# Antibody Fv variants against a SAM domain-containing protein

The target was a SAM domain-containing protein from Endopterygota.

Target sequence: MVEEVVNTNNKSKNRTARPRPVYLWNVLDVQKWLRRHCSDYYQSYHEKFLYHDITGRALLRLNENILMRLGIEDKEHRMDIWREIMKLHLKTDILEIRDIERRNNMNYD

Starting Fv, numbered sequentially along each chain: VH: EVQLVQSGAEVKKPGASVKVSCKASGYTFTYFAIHWVRQAPGQGLEWIGGILPHNGETFYRRKFQGRVTMTADTSTSTVYMELSSLRSEDTAVYYCARFSEDEDGSAYWGQGTLVTVSS VL: DVQVTQSPSSLSASVGDRVTITCRSSESVAFYFNDYDLSWYLHKPGKAPQLLIYEASKRASGVPDRFSGSGSGTDFTLTISSLQPEDFATYYCQQYEGGIWTFGQGTKVEIK

Predicted complex (target, then binder):
């Protein structure tokens, strides 16, 4: 069944228009996120994320200890980056909830 | 200064292959993707694909899947794009580019390589 | 398959005119929160494309302030507030998603 099968006037907007889930991010997407949302730390640390092939799935699993192993030695820097990662977890959960709700509503067309 | 220098123009017959090179300098080669974009005469810009030199991961436009191969040689900081089974509609200027979304709103493009496919 | 459509395909304008070009994506270009992966380029024959706008509304380095971008969701606009002689060119919007670039078909801005 085609996921985008909806009535003709309604189908193009909200059902096909959502941000990519973080767990689907490739290495380049993580670099973009780091540049845009961890901009104070991008120049110092982006190569460490790239070197270790940190994808969105890997990014979501990082904690302070793993950030230290990546070579981020300043505790305050690790905490700031980890705080931004926690925001990704929240966003991922919100997107998943909205996706579940959207699927439940598709049967009313 | 970031530079992308491409190989020279090519003339090919239909059914042949072409391999265009793009040598990067002025930055850490493995930190950024290289993308390939072409423009046929009288046409708009068309993205072909891209490669992440760090691990060789490639992304291809579906239209080119099966005909294009991109590789990176980190020892020479060079990306290659090979397009096979050439047709006359593949005549175009081919550009490599390192894209701004990886860096403070800056974009770097090669000088372009004219590939002509004719009988 | 994301499709990106520009409007108009061409236009004629005089120096000093305000020019507006629109770009519509078949799918939302949102990346993370309200980040939009939509860029605008200027392209002249025989030269490499020049980045003007990235992330829908941010001017690239060295781009004059007469260029501005706006929009969200699927609808985006490039505005040139006062057209200059060097601005006669073809303009492209470009959407990014998951490693894939999609260009609009282009808008040619010609001197009237």
């Amino acid at each position: 069944m085609v996921e985008e099968v909806v009535n003709t006037n309604n189908k193009s907007k909200n059902r096909t228009a959502r941000p990519r889930p973080v767990y689907l991010w490739n290495v380049l997407d993580v670099q973009k996120w780091l540049r845009r949302h961890c901009s104070d730390y991008y120049q110092s640390y982006h190569e460490k994320f790239l070197y270790h092939d940190i994808t969105g799935r890997a990014l979501l699993r990082l904690n302070e200890n793993i950030l230290m192993r990546l070579g981020i030695e300043d505790k305050e820097h690790r905490m700031d980056i980890w705080r931004e990662i926690m925001k990704l977890h929240l966003k991922t959960d919100i997107l998943e909830i909205r996706d579940i709700e959207r699927r439940n509503n598709m049967n009313y067309d | 200064e970031v530079q992308l220098v491409q190989s020279g123009a090519e003339v090919k017959k239909p059914g042949a292959s072409v391999k265009v090179s793009c040598k990067a300098s002025g930055y850490t080669f493995t930190y950024f993707a290289i993308h390939w974009v072409r423009q046929a005469p009288g046409q708009g810009l068309e993205w072909i694909g891209g490669i992440l030199p760090h691990n060789g991961e490639t992304f291809y436009r579906r239209k080119f899947q099966g005909r294009v191969t991109m590789t990176a040689d980190t020892s020479t900081s060079t990306v290659y794009m090979e397009l096979s089974s050439l047709r006359s509609e593949d005549t175009a200027v081919y550009y490599c580019a390192r894209f701004s979304e990886d860096e403070d709103g800056s974009a770097y493009w090669g000088q372009g390589t004219l590939v002509t496919v004719s009988s | 398959d994301v499709q990106v459509t520009q409007s108009p395909s061409s236009l004629s304008a005089s120096v000093g005119d305000r020019v507006t070009i629109t770009c519509r994506s078949s799918e939302s270009v949102a990346f993370y929160f309200n980040d939009y992966d939509l860029s605008w380029y200027l392209h002249k024959p025989g030269k490499a494309p020049q980045l003007l706008i990235y992330e829908a509304s941010k001017r690239a380095s060295g781009v004059p302030d007469r260029f501005s971008g706006s929009g969200s969701g699927t609808d985006f606009t490039l505005t040139i507030s006062s057209l200059q002689p060097e601005d006669f060119a073809t303009y492209y919007c470009q959407q990014y998603e998951g490693g894939i670039w999609t260009f609009g078909q282009g808008t040619k801005v010609e001197i009237k």

All structures and effects described here came from a structure prediction model, not from measurement, and real binding may differ.

## Design 1: VH L52W + VL E55W

VH Leu52, in CDR-H2, rested against target Val27 and Leu28, while VL Glu55, in CDR-L2, formed salt bridges with target Arg35 and Arg36. Replacing both with tryptophan was predicted to be severely damaging, and the starting Fv remained the current lead. The variant could not be placed reliably on the target. Crowding at VH 52 or the lost charge at VL 55 could each have been responsible.

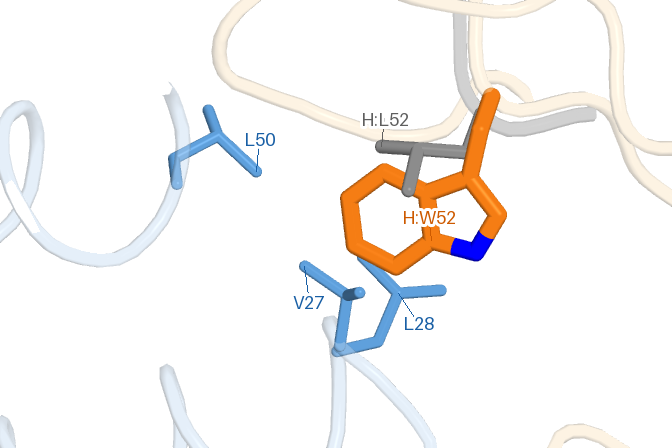
VH L52W laid onto the earlier pose, with the old side chain gray, the new one orange and target Val27, Leu28 and Leu50 blue. In every panel, a dashed line is a polar contact in that particular model; the discussion ignores those that don't recur across predictions.

## Design 2: VL Y96F + VL E97R

In CDR-L3, VL Tyr96 hydrogen-bonded to target Asp29 and leaned on Lys32, and VL Glu97 lay against target Arg20. The predicted effect of phenylalanine and arginine here was negative, and the pair was dropped. The binding mode was too uncertain to read contacts from, although an arginine near target Arg20 might have been repelled.

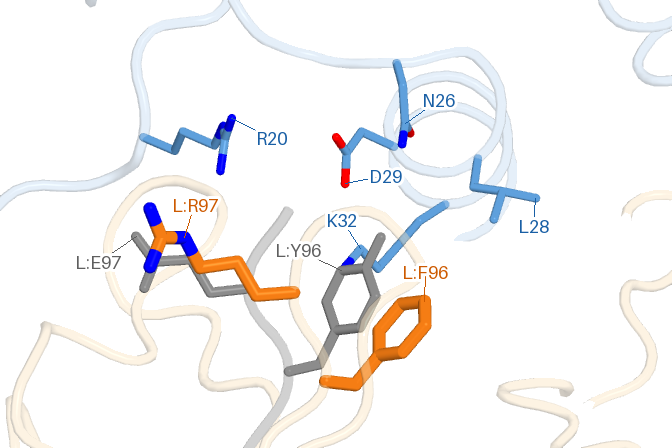
VL Y96F + VL E97R with target Arg20, Asp29 and Lys32.

## Design 3: VH F59L

VH Phe59, in CDR-H2, sat against target Asn26. Leucine in its place was predicted to impair binding greatly, so phenylalanine stayed. No dependable complex emerged. Since leucine is also hydrophobic, the ring's size or flat shape probably mattered.

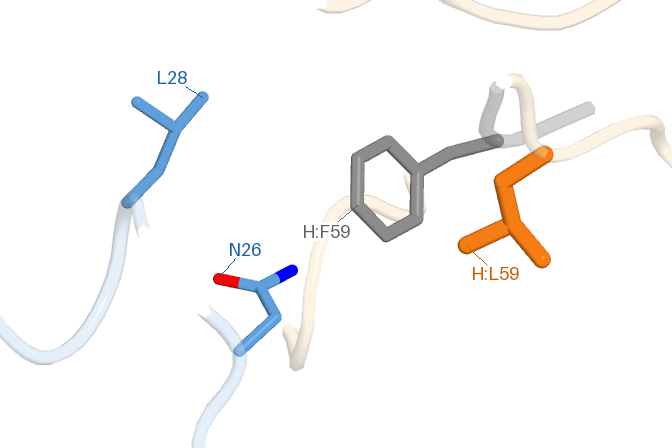
VH F59L with target Asn26 and Leu28.

## Design 4: VL A30L + VL F33D

In CDR-L1, VL Ala30 touched target Pro19, and VL Phe33 lay along target Lys91. Replacing them with leucine and aspartate was predicted to be highly advantageous, and this design became the current lead.

VL Leu30 reached target Arg18 as well as Pro19, and VL Asp33 formed a salt bridge with target Lys91. Elsewhere, VH Phe59 gained contact with target Leu28, and VL Tyr96 lost its hydrogen bond to target Asp29. Fuller packing on the loop and a countercharge for the lysine were both plausible contributors, but neither was tested alone.

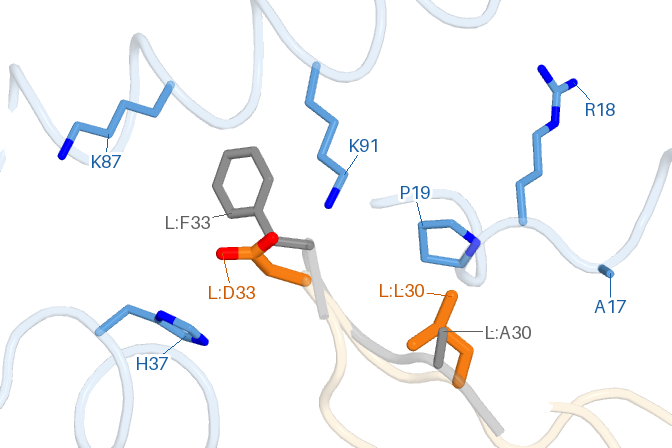
VL A30L + VL F33D with target Arg18, Pro19 and Lys91.

## Design 5: VL G98S

VL Gly98, in CDR-L3, made a backbone hydrogen bond to target Asn26. Serine was predicted to be tolerated, without benefit, and the current lead stood. It kept that bond and added others to target Arg20 and Asp29, while VL Leu30 lost touch with target Arg18. The new bonds may only have repaid the cost of displacing water.

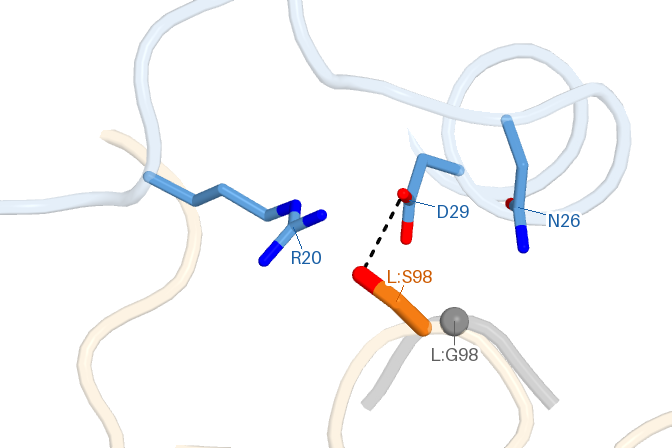
VL G98S with target Arg20, Asn26 and Asp29.

## Design 6: VL Y96E

In the current lead, VL Tyr96 simply leaned on target Lys32. Glutamate there was predicted to improve binding and was carried forward. It formed a salt bridge with that lysine, which apparently outweighed both an unfavorable approach to target Asp29 and the loss of a backbone hydrogen bond between VH Glu101 and target Arg35.

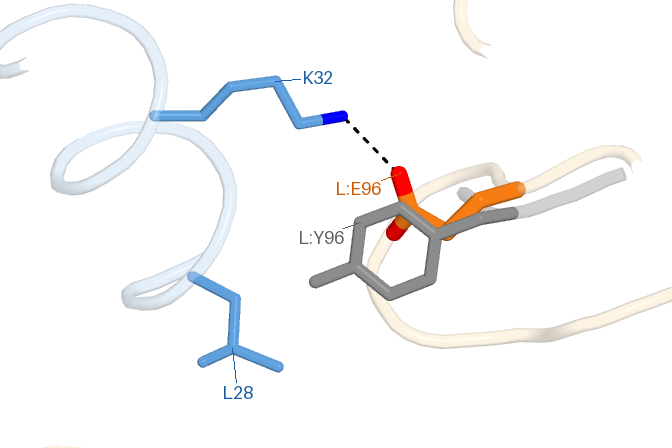
VL Y96E with target Leu28 and Lys32.

## Design 7: VH Y31A + VL E97Y

VH Tyr31, in CDR-H1, covered target His46 and Glu47, hydrogen-bonding to the latter, and VL Glu97 now had a salt bridge with target Arg20. Alanine and tyrosine at these positions were predicted to be damaging and were not kept.

VH Ala31 only grazed target Leu50. VL Tyr97 lay against target Arg18 and Arg20 and hydrogen-bonded to Arg18. CDR-L1 gained backbone bonds to the same arginines, while VL Gly98 lost its bond to target Asn26. The gains seemingly fell short of replacing the lost packing and charge pairing.

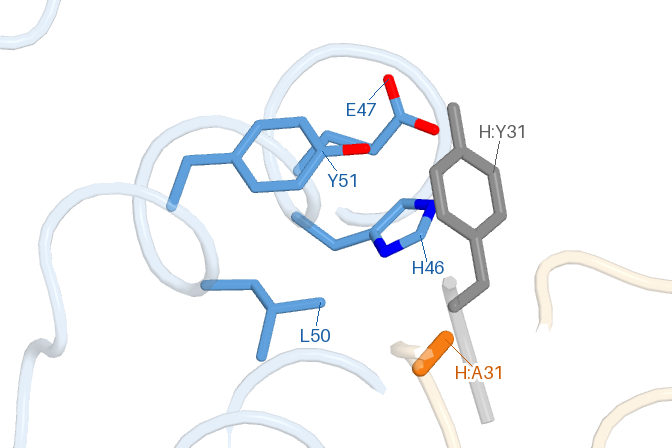
VH Y31A with target His46, Glu47, Leu50 and Tyr51.

## Design 8: VL D35E + VL G98S

VL Asp35, in CDR-L1, had a salt bridge with target Arg36 and a hydrogen bond to His37; VL Gly98 bonded to target Asn26 through the backbone. With glutamate and serine, the predicted effect was positive, and both entered the current lead.

VL Glu35 kept those polar interactions and also packed against target His37. VL Ser98 again added bonds to target Arg20 and Asp29. VL Glu96 no longer sat close to target Asp29, and VL Glu97 lost its packing on target Arg20. Serine alone had been neutral, which pointed toward the longer reach of VL Glu35, but that test preceded VL Y96E, so a joint effect remained possible.

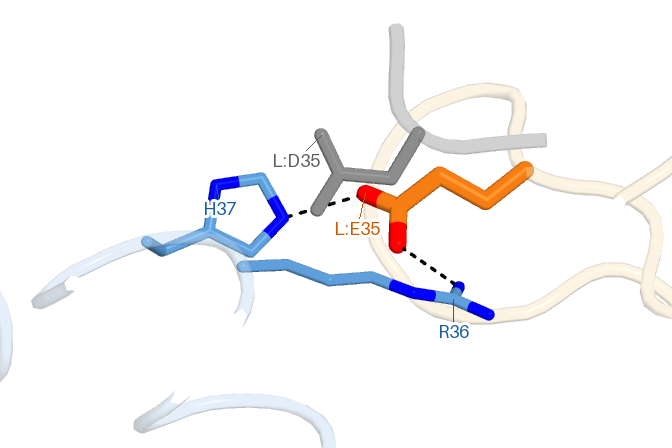
VL D35E with target Arg36 and His37.

## Design 9: VL I100L

VL Ile100, in CDR-L3, had no persistent contact with the target. The predicted effect of leucine was neutral, and isoleucine was retained. Leucine did not engage the target either, which probably explained the indifference.

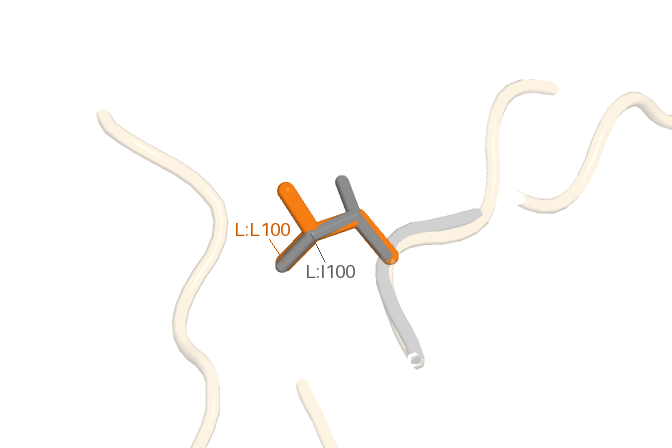
VL I100L, with no target residue near enough to be drawn.

## Design 10: VH T30L

VH Thr30, in CDR-H1, touched target Tyr51 and hydrogen-bonded to it. Leucine was predicted to leave binding about the same and was not adopted. It preserved the packing without the bond, while VL Glu97 regained contact with target Arg20. The threonine hydroxyl thus appeared to contribute little.

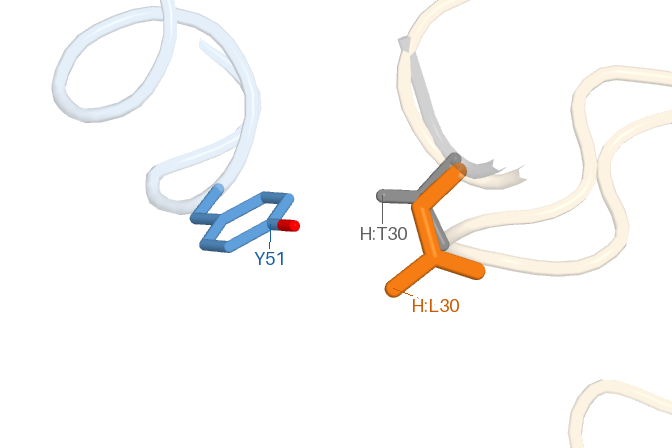
VH T30L with target Tyr51.

## Design 11: VH T30F + VH H54I

VH Thr30 shared target Tyr51 with VH His54 of CDR-H2, which also lay on target Leu50 and hydrogen-bonded to its backbone and to Asp53. Phenylalanine and isoleucine, respectively, were predicted to be tolerated, leaving the current lead in place.

VH Phe30 made no lasting contact, and VH Ile54 touched only target Leu50, which VH Tyr31 now also reached. The polar bonds on this patch seemed dispensable, or were offset by that packing.

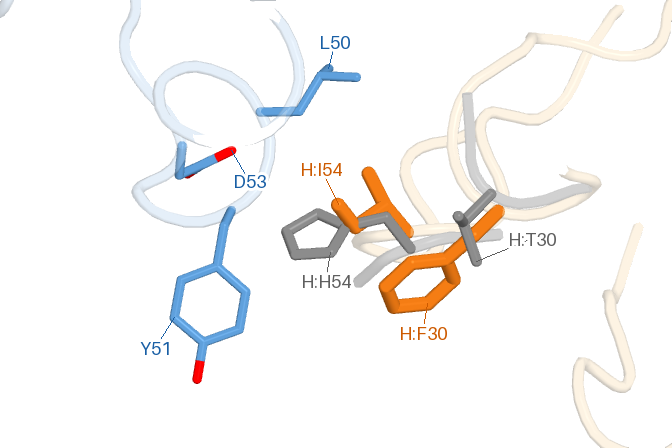
VH T30F + VH H54I with target Leu50, Tyr51 and Asp53.

## Design 12: VH Y31W + VL Y32V

VH Tyr31 lay on target His46 and Glu47, and VL Tyr32, in CDR-L1, nestled among target Trp25, Trp33, His37, Leu88 and Lys91. Replacing them with tryptophan and valine was predicted neither to improve nor to impair binding, and both tyrosines stayed.

VH Trp31 kept the old contacts and added a hydrogen bond to target Tyr51, whereas VL Val32 reached only target Trp25 and His37. A gain may have cancelled a loss, or VL Tyr32 may have mattered less than its contacts suggested.

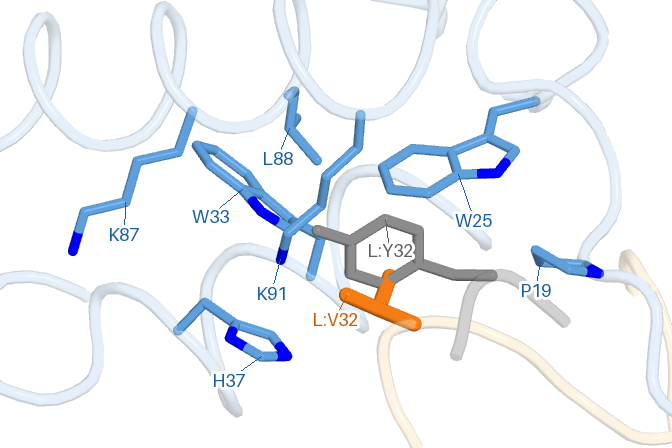
VL Y32V with target Trp25, Trp33, His37, Leu88 and Lys91.

## Design 13: VL Y36W + VL D37P

In CDR-L1, VL Tyr36 had no stable target contact, but VL Asp37 formed salt bridges with target Lys32 and Arg36. The predicted effect of tryptophan and proline here was strongly negative, and the design was set aside.

VL Trp36 likewise found no partner, and VL Pro37 merely brushed target Lys32. Across the interface, VH Thr30 and VH His54 came away from target Tyr51. The lost salt bridges were the likeliest cause, though proline or the bulkier tryptophan could also have distorted the loop.

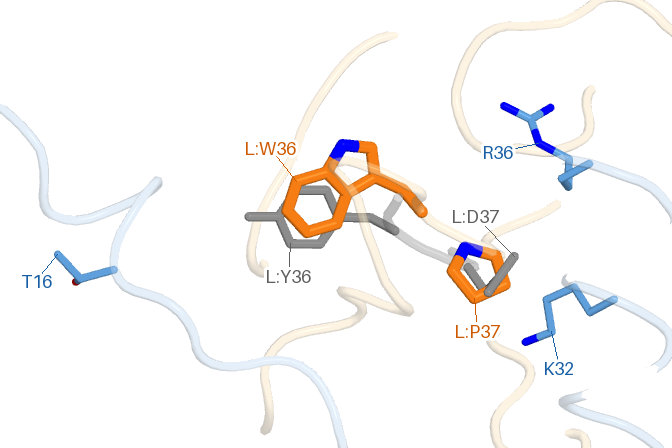
VL Y36W + VL D37P with target Thr16, Lys32 and Arg36.

## Design 14: VH N55Y

VH Asn55, in CDR-H2, hydrogen-bonded to target Asp53. Tyrosine had an essentially neutral predicted effect and was not taken forward. It lay against that aspartate and bonded to the backbone of target Tyr51. Meanwhile, VH His54 lost its hydrogen bonds and VH Glu57 approached the like-charged target Asp53, so gains and losses may have balanced.

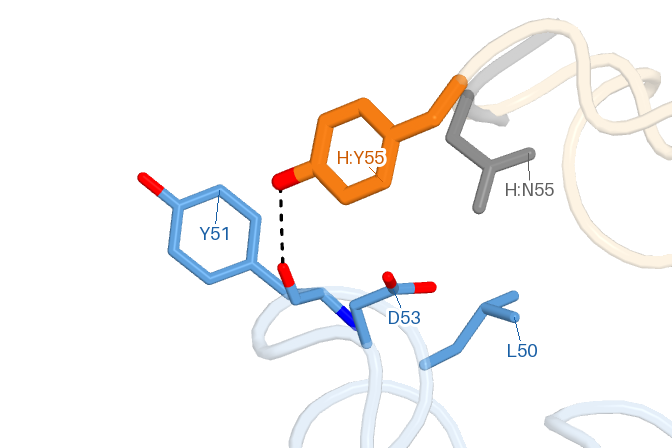
VH N55Y with target Leu50, Tyr51 and Asp53.

## Design 15: VH H54R

VH His54 contacted target Leu50, Tyr51 and Asp53. Arginine was predicted to be tolerated but did not displace the current lead. It formed a salt bridge with target Asp53 and bonded to the backbones of Leu50 and Tyr51, while VH Thr30 lost its hold on that tyrosine. Extra polar contacts here seemed to be worth little.

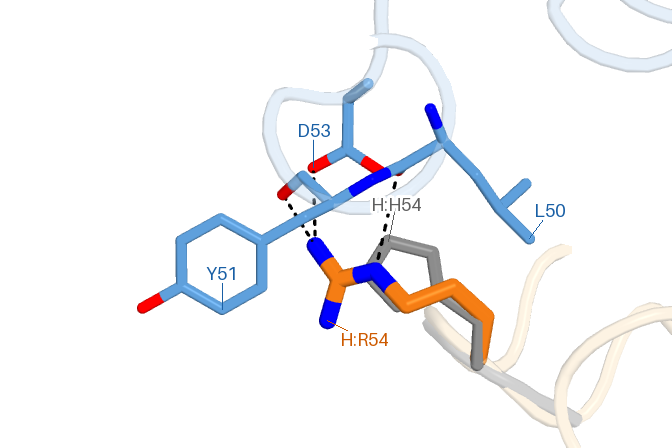
VH H54R with target Leu50, Tyr51 and Asp53.

## Design 16: VH T30S + VH H54N

VH Thr30 and VH His54, both touching target Tyr51, were replaced with the smaller serine and asparagine. Predicted binding hardly changed, and the current lead was kept. VH Ser30 had no steady partner, but VH Asn54 reproduced the histidine's bonds to the target's Leu50 backbone and Asp53. Packing on target Tyr51 appeared optional.

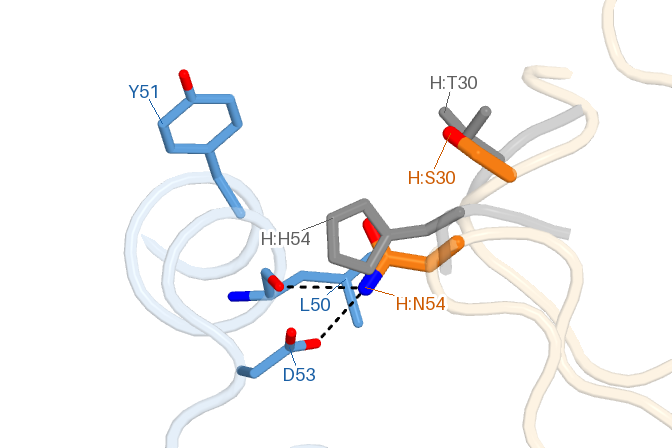
VH T30S + VH H54N with target Leu50, Tyr51 and Asp53.

## Design 17: VH Y31F + VL F31D

VH Tyr31 covered target His46 and Glu47, and VL Phe31, in CDR-L1, sat among target Trp25, Asp29, Lys32 and Trp33. Phenylalanine and aspartate, respectively, were predicted to impair binding severely and were discarded.

VH Phe31 kept its packing but lost the hydrogen bond to target Glu47. VL Asp31 gave up the ring's contacts for a salt bridge with target Arg36. The Fv shifted, separating VL Tyr32 from target Trp33, VH Leu52 from target Val27 and VH Ala33 from target Leu28. Putting a charge beside the tryptophans in place of a ring was the more probable cause, although it was not tested alone.

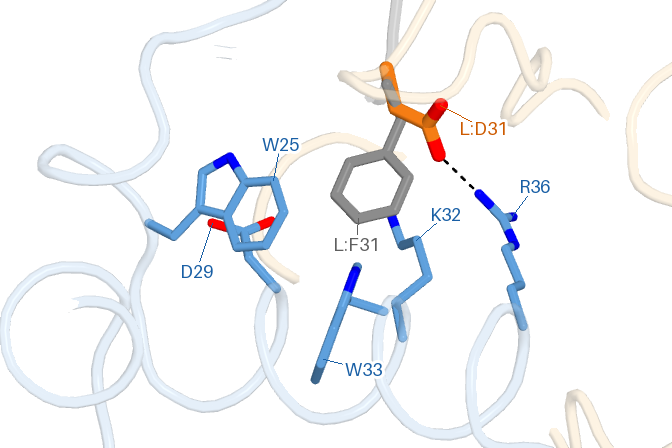
VL F31D with target Trp25, Asp29, Lys32, Trp33 and Arg36.

## The final design: VL A30L + F33D + D35E + Y96E + G98S

Design 8 ranked best overall and was predicted to bind far better than the starting Fv, with VH unchanged.

Final sequence: VH: EVQLVQSGAEVKKPGASVKVSCKASGYTFTYFAIHWVRQAPGQGLEWIGGILPHNGETFYRRKFQGRVTMTADTSTSTVYMELSSLRSEDTAVYYCARFSEDEDGSAYWGQGTLVTVSS VL: DVQVTQSPSSLSASVGDRVTITCRSSESVLFYDNEYDLSWYLHKPGKAPQLLIYEASKRASGVPDRFSGSGSGTDFTLTISSLQPEDFATYYCQQEESGIWTFGQGTKVEIK

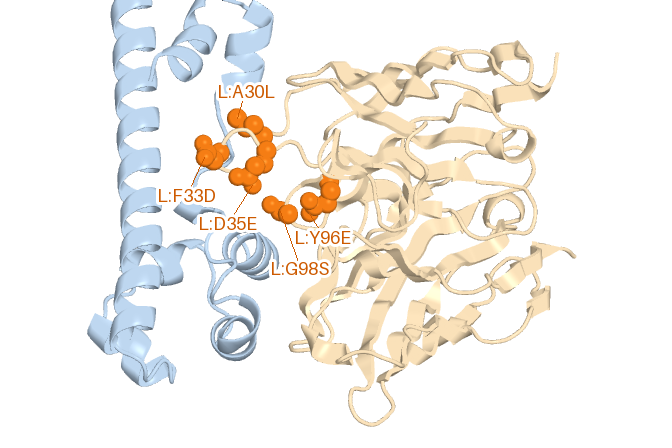
The final complex, with the target pale blue, the binder pale orange and the side chains that differ from the start as orange spheres.

## What this target wants from a binder

The predictions favored acidic side chains facing the target's basic helical surface: VL Asp33 for Lys91, VL Glu96 for Lys32, VL Glu35 for Arg36 and His37, and VL Asp37 for Lys32 and Arg36. VL Glu55 also paired with target Arg36, and VH Glu101 with target Arg35 and Arg36. Of these, only VL Glu96 had its benefit isolated.

They also favored keeping the nonpolar contacts: aromatic VL Phe31 against target Trp25 and Trp33, and aromatic VH Phe59 with medium-sized VH Leu52 over target Leu28. The best design also carried VL Leu30 on target Pro19 and small, polar VL Ser98 by target Arg20 and Asp29. VH positions 30, 54 and 55 accepted varied side chains without predicted gain.

The clearest replacement to avoid was VH F59L. Paired replacements also argued against a charge at VL 31, proline at VL 37, tryptophans at VH 52 and VL 55, a truncated VH 31 and loss of the acid at VL 97. A new salt bridge was no guarantee of better predicted binding: acids suited positions already facing a lysine or arginine, provided the packing on the target's tryptophans was preserved.